Mutating a nanobody against the transcriptional activator HlyU

The starting design was a 113-residue nanobody directed at HlyU from a Candidatus Competibacteraceae bacterium.

Target sequence: MAIGSLFKKFLGAGASTPPAAETVDYNGYQIQPQPKQQGGQFVTAGIIRKTIGEQLKEQTFIRADTHTSFDDACAHSVRKAQQIIDEQGDRLFEH

Starting nanobody, numbered sequentially rather than by an antibody scheme: QVQLVESGGGLVQPGRSLRLSCAASGYTVSKSSSAWYRQAPGKQRELVASIYTGGVTFYADSVKGRFTISRDNGKNTVYLQMNSLKPEDTAVYYCNVRYGLYWGQGTQVTVSS

A model of the two together, with the target as the first chain:
């Protein structure tokens, strides 16, 4: 149940990926912005997660837009993830 | 500890204006994006407006031309100026900062005859 913040701390080690930014909850999904550094800019990117049944589902995304600030890239990544969730719901985990 | 306090909501007639304020403590609002969301009864929370660190803004189509987001760094406060209010703008309005990590408790806006 109350797995969000605890989950982020423990699954960071279990997912073998260092955390890039804190996870944001949205409509039952967890969004982790992970902007990719490309030269002096950051590319919109992140991970959408949701536990369905007993399985943690996740889907990565990346877009072409770039930003000069890491925080702005995180904001755009969260916004893009929200759009994906709004359009697809759980189908986003099926490709 | 980060605290966000929204104010400025209320009951107004259609066509009138309101200005919402979100005063932050424990976090400097200019360091990240800020946004206003709203949630009407029976609906999911939706983005209304956002402002990024460089001052670029985004608005939902339903509020473009009527709402303006701004921030006053000296007062560590984010604003939403809402003009030409319509009944469909009725909702609880929530401030957030740092791309969704910190949220206020919300302020009710009701637009009704």
């Amino acid at each position: 149940m109350a797995i969000g913040s605890l989950f982020k701390k423990f699954l960071g080690a279990g997912a073998s990926t260092p955390p890039a930014a804190e996870t944001v909850d949205y409509n039952g999904y967890q969004i982790q912005p992970q902007p990719k550094q490309q030269g002096g800019q950051f590319v919109t990117a992140g991970i959408i997660r949701k536990t369905i049944g007993e399985q943690l589902k996740e889907q990565t995304f990346i877009r072409a837009d770039t930003h000069t600030s890491f925080d702005d890239a995180c904001a755009h990544s969260v916004r893009k993830a929200q759009q994906i969730i709004d359009e697809q719901g759980d189908r986003l985990f099926e490709h | 500890q980060v605290q966000l306090v929204e104010s400025g909501g209320g009951l107004v007639q259609p066509g009138r204006s309101l200005r919402l304020s979100c005063a932050a403590s424990g976090y400097t609002v200019s360091k990240s994006s800020s946004a206003w969301y709203r949630q009407a009864p029976g609906k999911q929370r939706e983005l209304v407006a956002s402002i990024y660190t460089g001052g670029v803004t985004f608005y939902a189509d339903s509020v473009k031309g009527r709402f303006t987001i701004s921030r006053d760094n000296g007062k560590n406060t984010v604003y939403l100026q809402m003009n030409s209010l319509k009944p469909e703008d009725t909702a609880v309005y929530y401030c957030n900062v740092r791309y969704g990590l910190y949220w206020g408790q919300g302020t009710q806006v009701t637009v009704s005859s």

The nanobody lay across a target helix and the neighbouring strands and loops. In CDR2, Y52 rested against the target's D72, A75 and H76, while T53 hydrogen-bonded to D72. CDR1 placed S32 against target D71. In CDR3, Y99 met target P33, C74 and A75, and L101 met target E22. From the framework, Y37 and Q44 hydrogen-bonded to target Q82 and N27 respectively, and L47 leaned on target R79.

All structures and outcomes here were predicted by computer, and none was checked by experiment. Each mutant was built on, and compared with, the best design so far, called the baseline.

Mutant 1. For Y99F in CDR3, the predicted outcome was a large loss of binding. Tyrosine had lain against target P33, C74 and A75, but with phenylalanine the nanobody could not be placed reliably. Only a hydroxyl had been removed, which suggested that this group mattered, although the starting contacts did not show why.

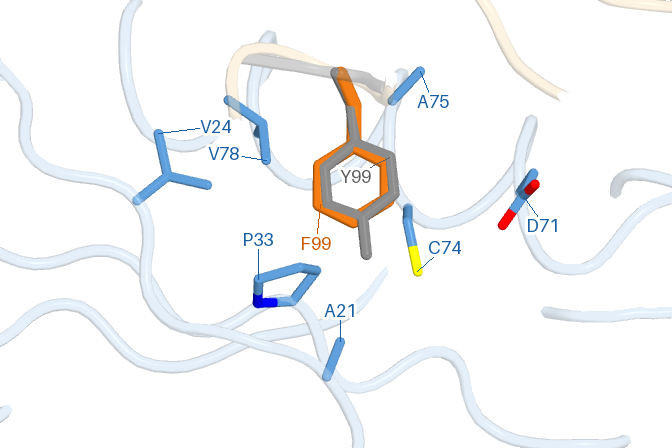
Y99F laid onto the baseline pose near target P33, C74 and A75, with the old side chain gray, the new one orange and target residues blue. Throughout, dashed lines are the polar contacts of just the one model drawn; the discussion ignores those that don't recur across predictions.

Mutant 2. With T53N in CDR2, modelled binding weakened sharply. Threonine had fitted against target D72 and hydrogen-bonded to it, including through the backbone. Asparagine gave no dependable complex, perhaps because its longer side chain crowded that close approach.

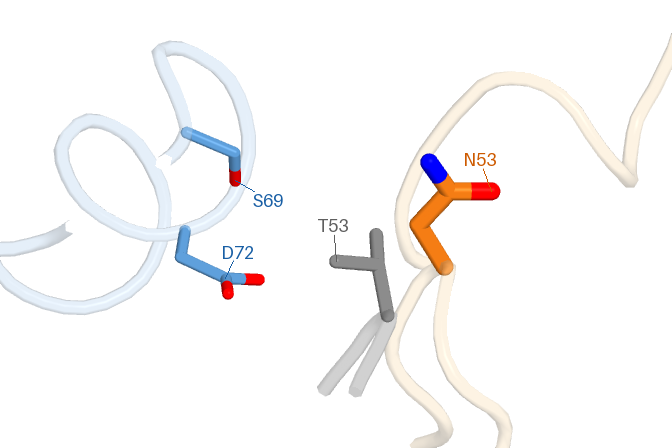
T53N beside target S69 and D72.

Mutant 3. Y99K was flagged as probably far looser than the baseline. The model no longer settled on a binding position. A flexible, charged lysine was plausibly a poor substitute for a broad ring on the largely nonpolar target patch of P33, C74 and A75.

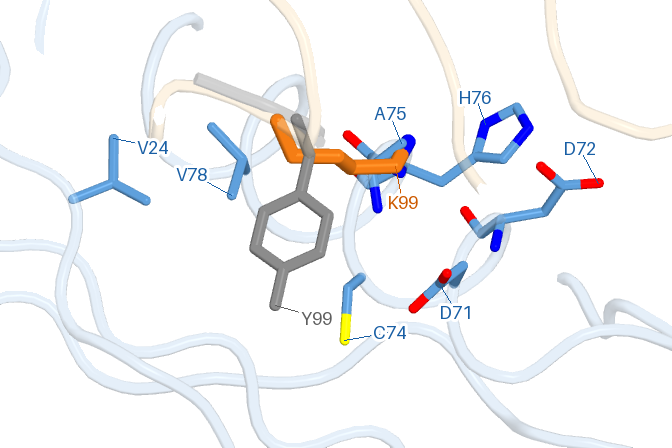
Y99K laid onto the baseline pose near target V24, C74, A75 and V78.

Mutant 4. For L101N in CDR3, the model reported severely impaired binding. Leucine had rested against target E22, while asparagine left the placement uncertain. Glutamate has nonpolar carbons beneath its charged tip, and these may have suited a hydrocarbon neighbour better than an amide.

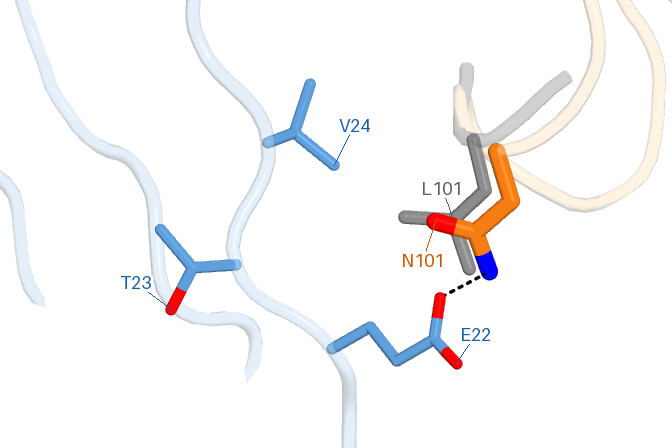
L101N beside target E22, T23 and V24.

Mutant 5. Together, Y27W, Y52R and L101G brought a large predicted loss. Y27 in CDR1 had only grazed target D71, whereas Y52 had covered target D72, A75 and H76, and L101 had met target E22. No trustworthy complex emerged, and the three effects could not be separated.

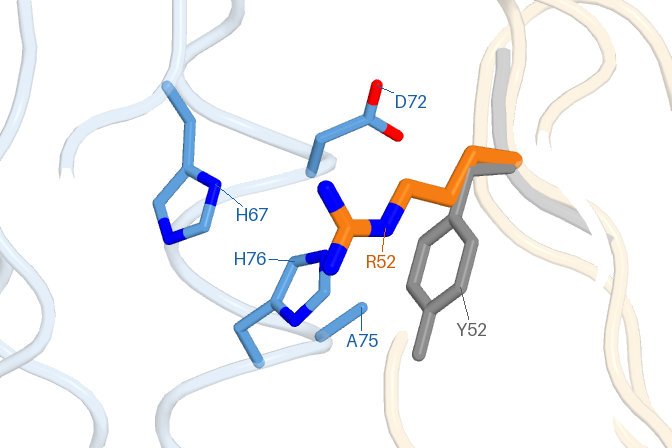
Y52R laid onto the baseline pose near target D72, A75 and H76.

Mutant 6. With T53R, F58W and Y99H, computed binding fell steeply. The mutations altered the T53 grip on target D72, a faint contact from CDR2's F58 to target R79, and the ring at 99. Arginine can pair with aspartate, but no credible arrangement appeared, and no single mutation could be blamed.

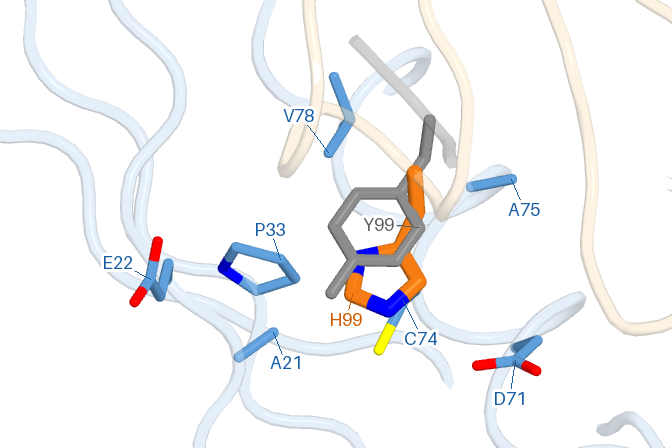
Y99H near target P33, C74, A75 and V78.

Mutant 7. G100E in CDR3 was predicted to be looser than the baseline. Glycine had just brushed target V24, and the mutant's position was unresolved. Glutamate may have brought unwelcome bulk and charge to that nonpolar residue, or restricted the loop's shape.

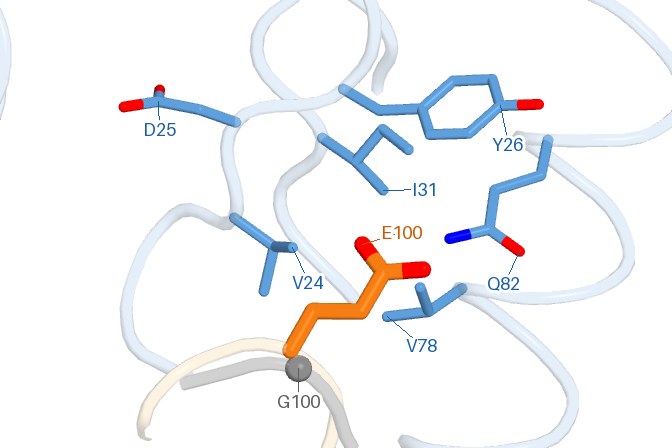
G100E laid onto the baseline pose near target V24, D25, Y26 and V78.

Mutant 8. The model's verdict on Y52N was greatly impaired binding. Tyrosine had spanned target D72, A75 and H76, and without it no convincing fit was found. Asparagine was presumably too small to cover that stretch of helix.

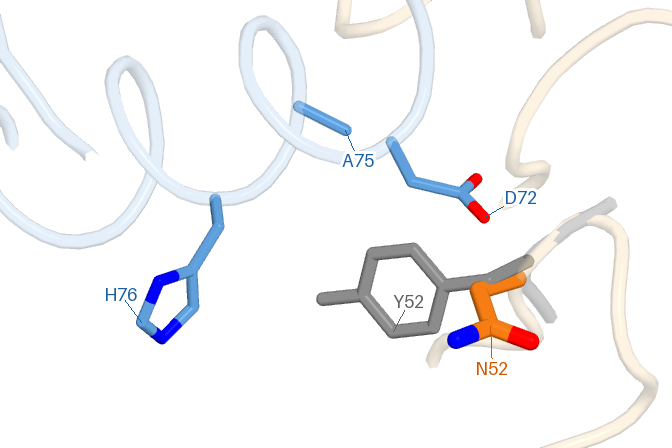
Y52N facing target D72, A75 and H76.

Mutant 9. For G54N in CDR2, the predicted outcome was a gain. Asparagine only skimmed target D72, as glycine had. Elsewhere, however, the nanobody's Y52 gained a hydrogen bond to target H76, and its Y99 reached target V78. The benefit therefore seemed indirect, perhaps from an adjusted loop shape. This mutant became the baseline.

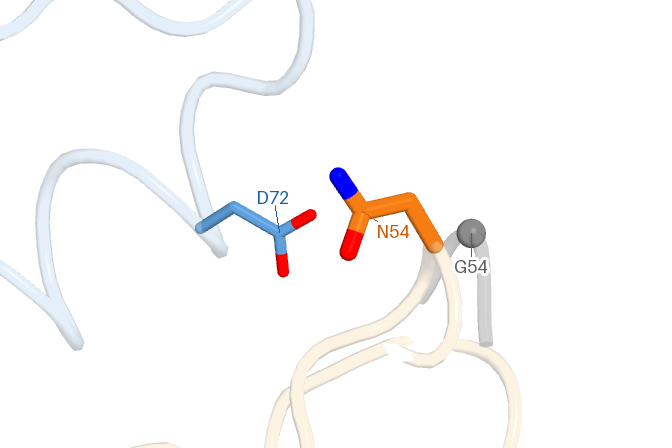
G54N beside target D72.

Mutant 10. With N54G, G55D and F58G, all in CDR2, modelled binding weakened greatly. No reliable placement survived. The set undid the previous gain, removed a ring now lying against target R79, and added an acid at a position without lasting target contact. Any of these could have contributed.

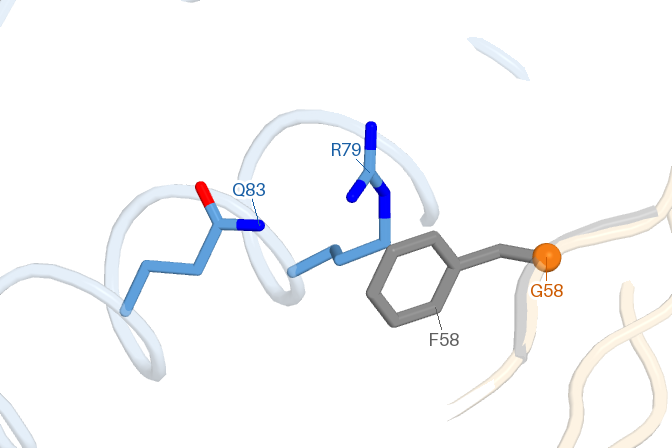
F58G laid onto the baseline pose near target R79 and Q83.

Mutant 11. S33P in CDR1 came out as probably much looser than the baseline. Serine had made only glancing contact with target A75, too little to explain why the complex became uncertain. Proline restricts the backbone, so the loop may have fitted less well with its existing neighbours.

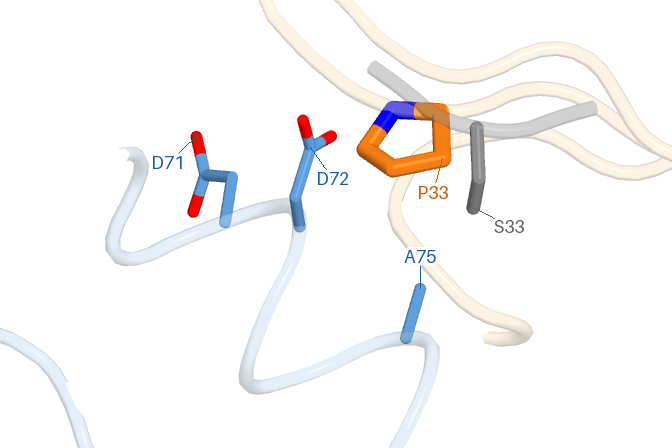
S33P near target D71, D72 and A75.

Mutant 12. For S33M, N54G and F58G, the model indicated heavily impaired binding. The original residues had lightly touched target A75 and D72 and leaned on target R79, respectively. The mutant could not be positioned with confidence. It shared two mutations with mutant 10, so methionine's own effect remained unknown.

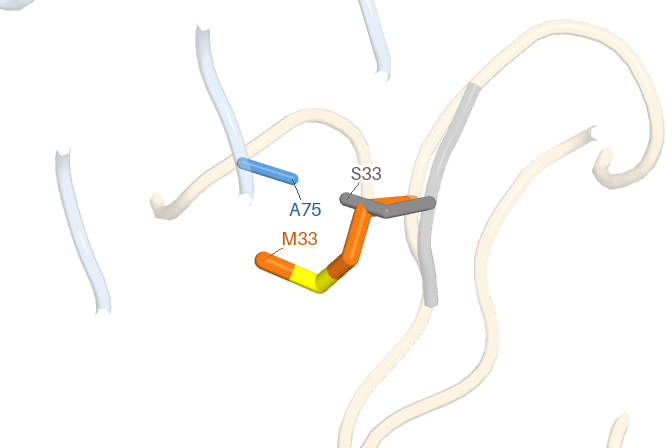
S33M laid onto the baseline pose beside target A75.

Mutant 13. L101V produced a predicted gain over the baseline. Leucine had by now been touching target E22 and V24, and valine kept only E22. Meanwhile the nanobody's R98 formed a salt bridge with E22, and its Y99 hydrogen-bonded to that residue's backbone. The shorter, still nonpolar side chain may have let CDR3 settle closer to this target loop. L101V joined G54N in the baseline.

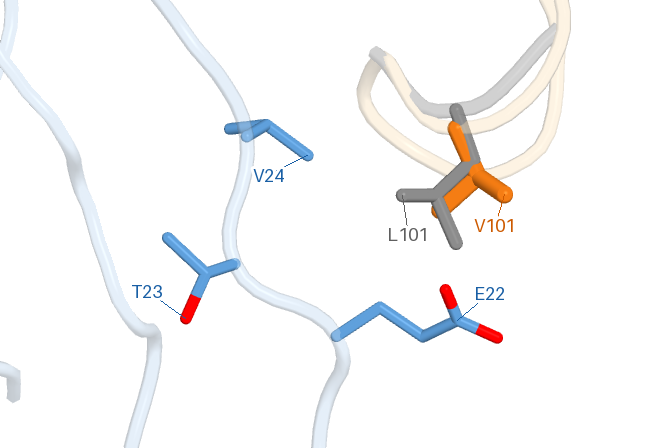
L101V beside target E22, T23 and V24.

Mutant 14. With Y52I, T53S and Y99R, expected binding dropped sharply. Y52 had been bonded to target H76 and T53 to target D72, while Y99 had reached target E22, V24, P33, C74, A75 and V78. No dependable complex remained. Losing both rings was a plausible cause, but serine's part could not be isolated.

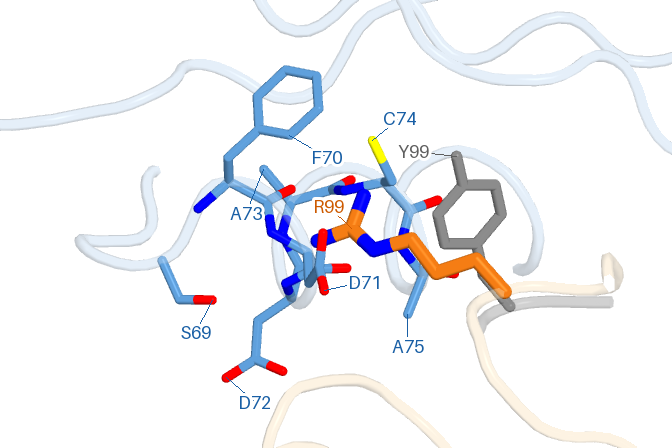
Y99R laid onto the baseline pose near target D71, C74 and A75.

Mutant 15. S33P, on the updated baseline, was flagged as probably far looser. Proline pressed against target D71, D72 and A75, where serine had only brushed the latter two. But the nanobody's framework R45 lost a backbone hydrogen bond with target N27, and its Y99 lost target V78. Closer local contact apparently came at the expense of the wider fit.

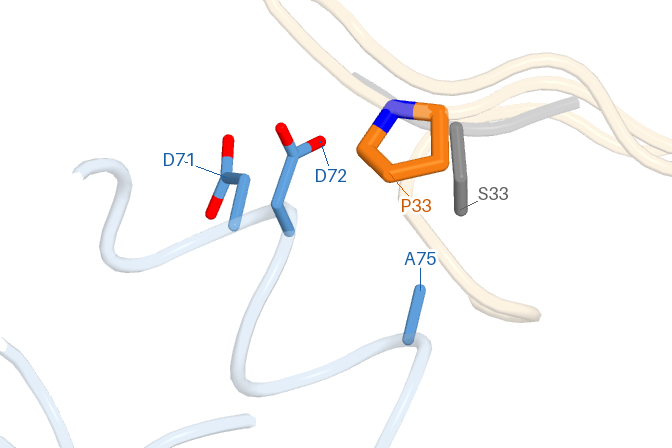
S33P near target D71, D72 and A75.

Mutant 16. For Y99H alone, the model reported impaired binding. Histidine kept target C74 and A75 but lost V24, P33, V78 and the hydrogen bond to the E22 backbone. Its smaller ring seemed unable to bridge the helix and the adjoining strand and loop as tyrosine had.

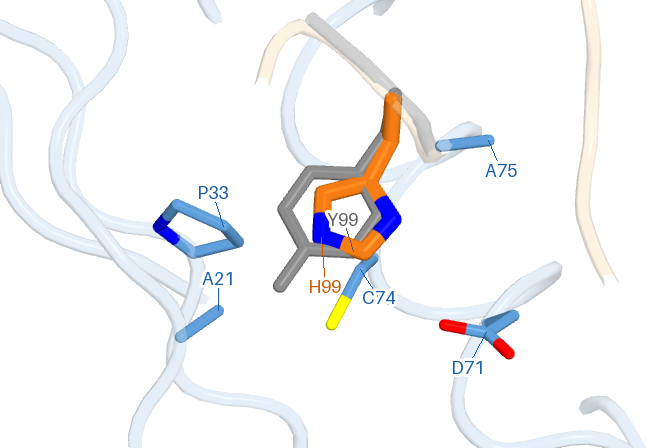
Y99H, with the baseline binder laid onto the new pose, near target P33, C74 and A75.

Mutant 17. The predicted outcome for Y52V, T53N and Y99M was a large loss. The model found no secure arrangement. Valine and methionine could reproduce neither the rings nor the hydrogen bonds to target H76 and E22, and T53N had already fared badly alone. Their separate shares were unknown.

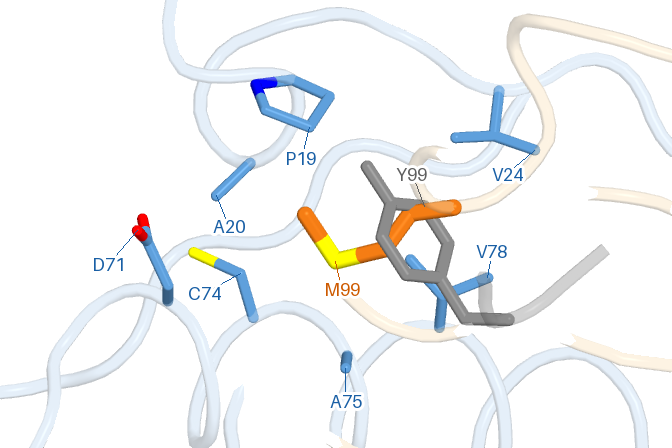
Y99M near target V24, C74, A75 and V78.

Mutant 18. With S33P, T53G and V56S, modelled binding improved. Proline sat against target D71 and A75. Glycine gave up threonine's side-chain contacts with target D72 but kept the backbone hydrogen bond. Position 56 in CDR2 stayed clear of the target. The nanobody's Y52 switched its hydrogen bond from target H76 to R79, L47 gained contact with that arginine, and S32 left target D71. Since proline alone had been harmful, glycine may have made room for it, though no mutant isolated that effect. All three mutations were kept.

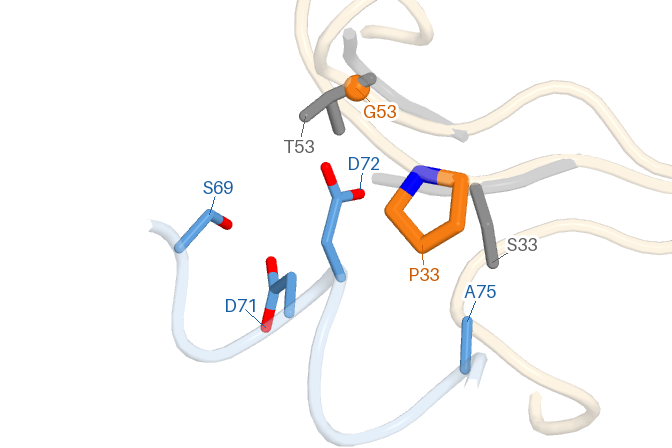
S33P and T53G near target S69, D71, D72 and A75.

Mutant 18 was the best design overall, carrying S33P, T53G, G54N, V56S and L101V. It was predicted to bind far better than the start, with moderate confidence in its interface.

Final sequence: QVQLVESGGGLVQPGRSLRLSCAASGYTVSKSPSAWYRQAPGKQRELVASIYGNGSTFYADSVKGRFTISRDNGKNTVYLQMNSLKPEDTAVYYCNVRYGVYWGQGTQVTVSS

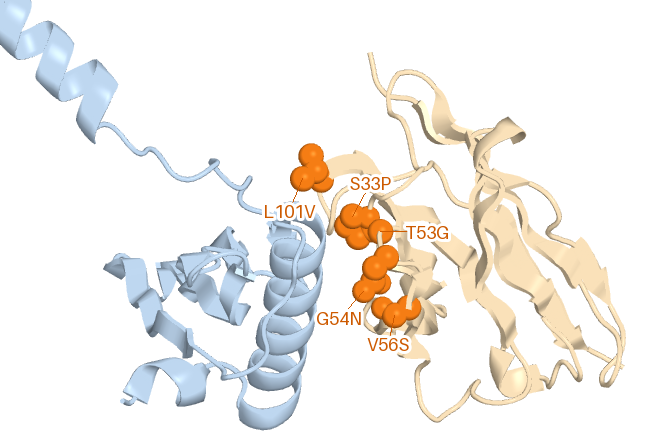
The final complex, with the target pale blue, the binder pale orange and side chains that differ from the start as orange spheres.

For this target, the predictions favored two nanobody tyrosines. Y99 covered target V24, P33, C74, A75 and V78 and bonded to the E22 backbone, while Y52 lay along target D72, A75 and H76 and bonded to R79. Target D72 suited a close CDR2 approach, with a small residue at 53, asparagine at 54 and backbone hydrogen bonds from both. Target E22 suited arginine at 98 and a compact nonpolar valine at 101. In support, the nanobody's L47 and F58 rested against target R79, and its Y37, Q44 and R45 hydrogen-bonded to target Q82, N27 and D25 respectively.

The predictions disfavored every tested replacement of Y52 or Y99, asparagine at 53 or 101, and glutamate at 100. Proline at 33 was favored only in the company of T53G and V56S.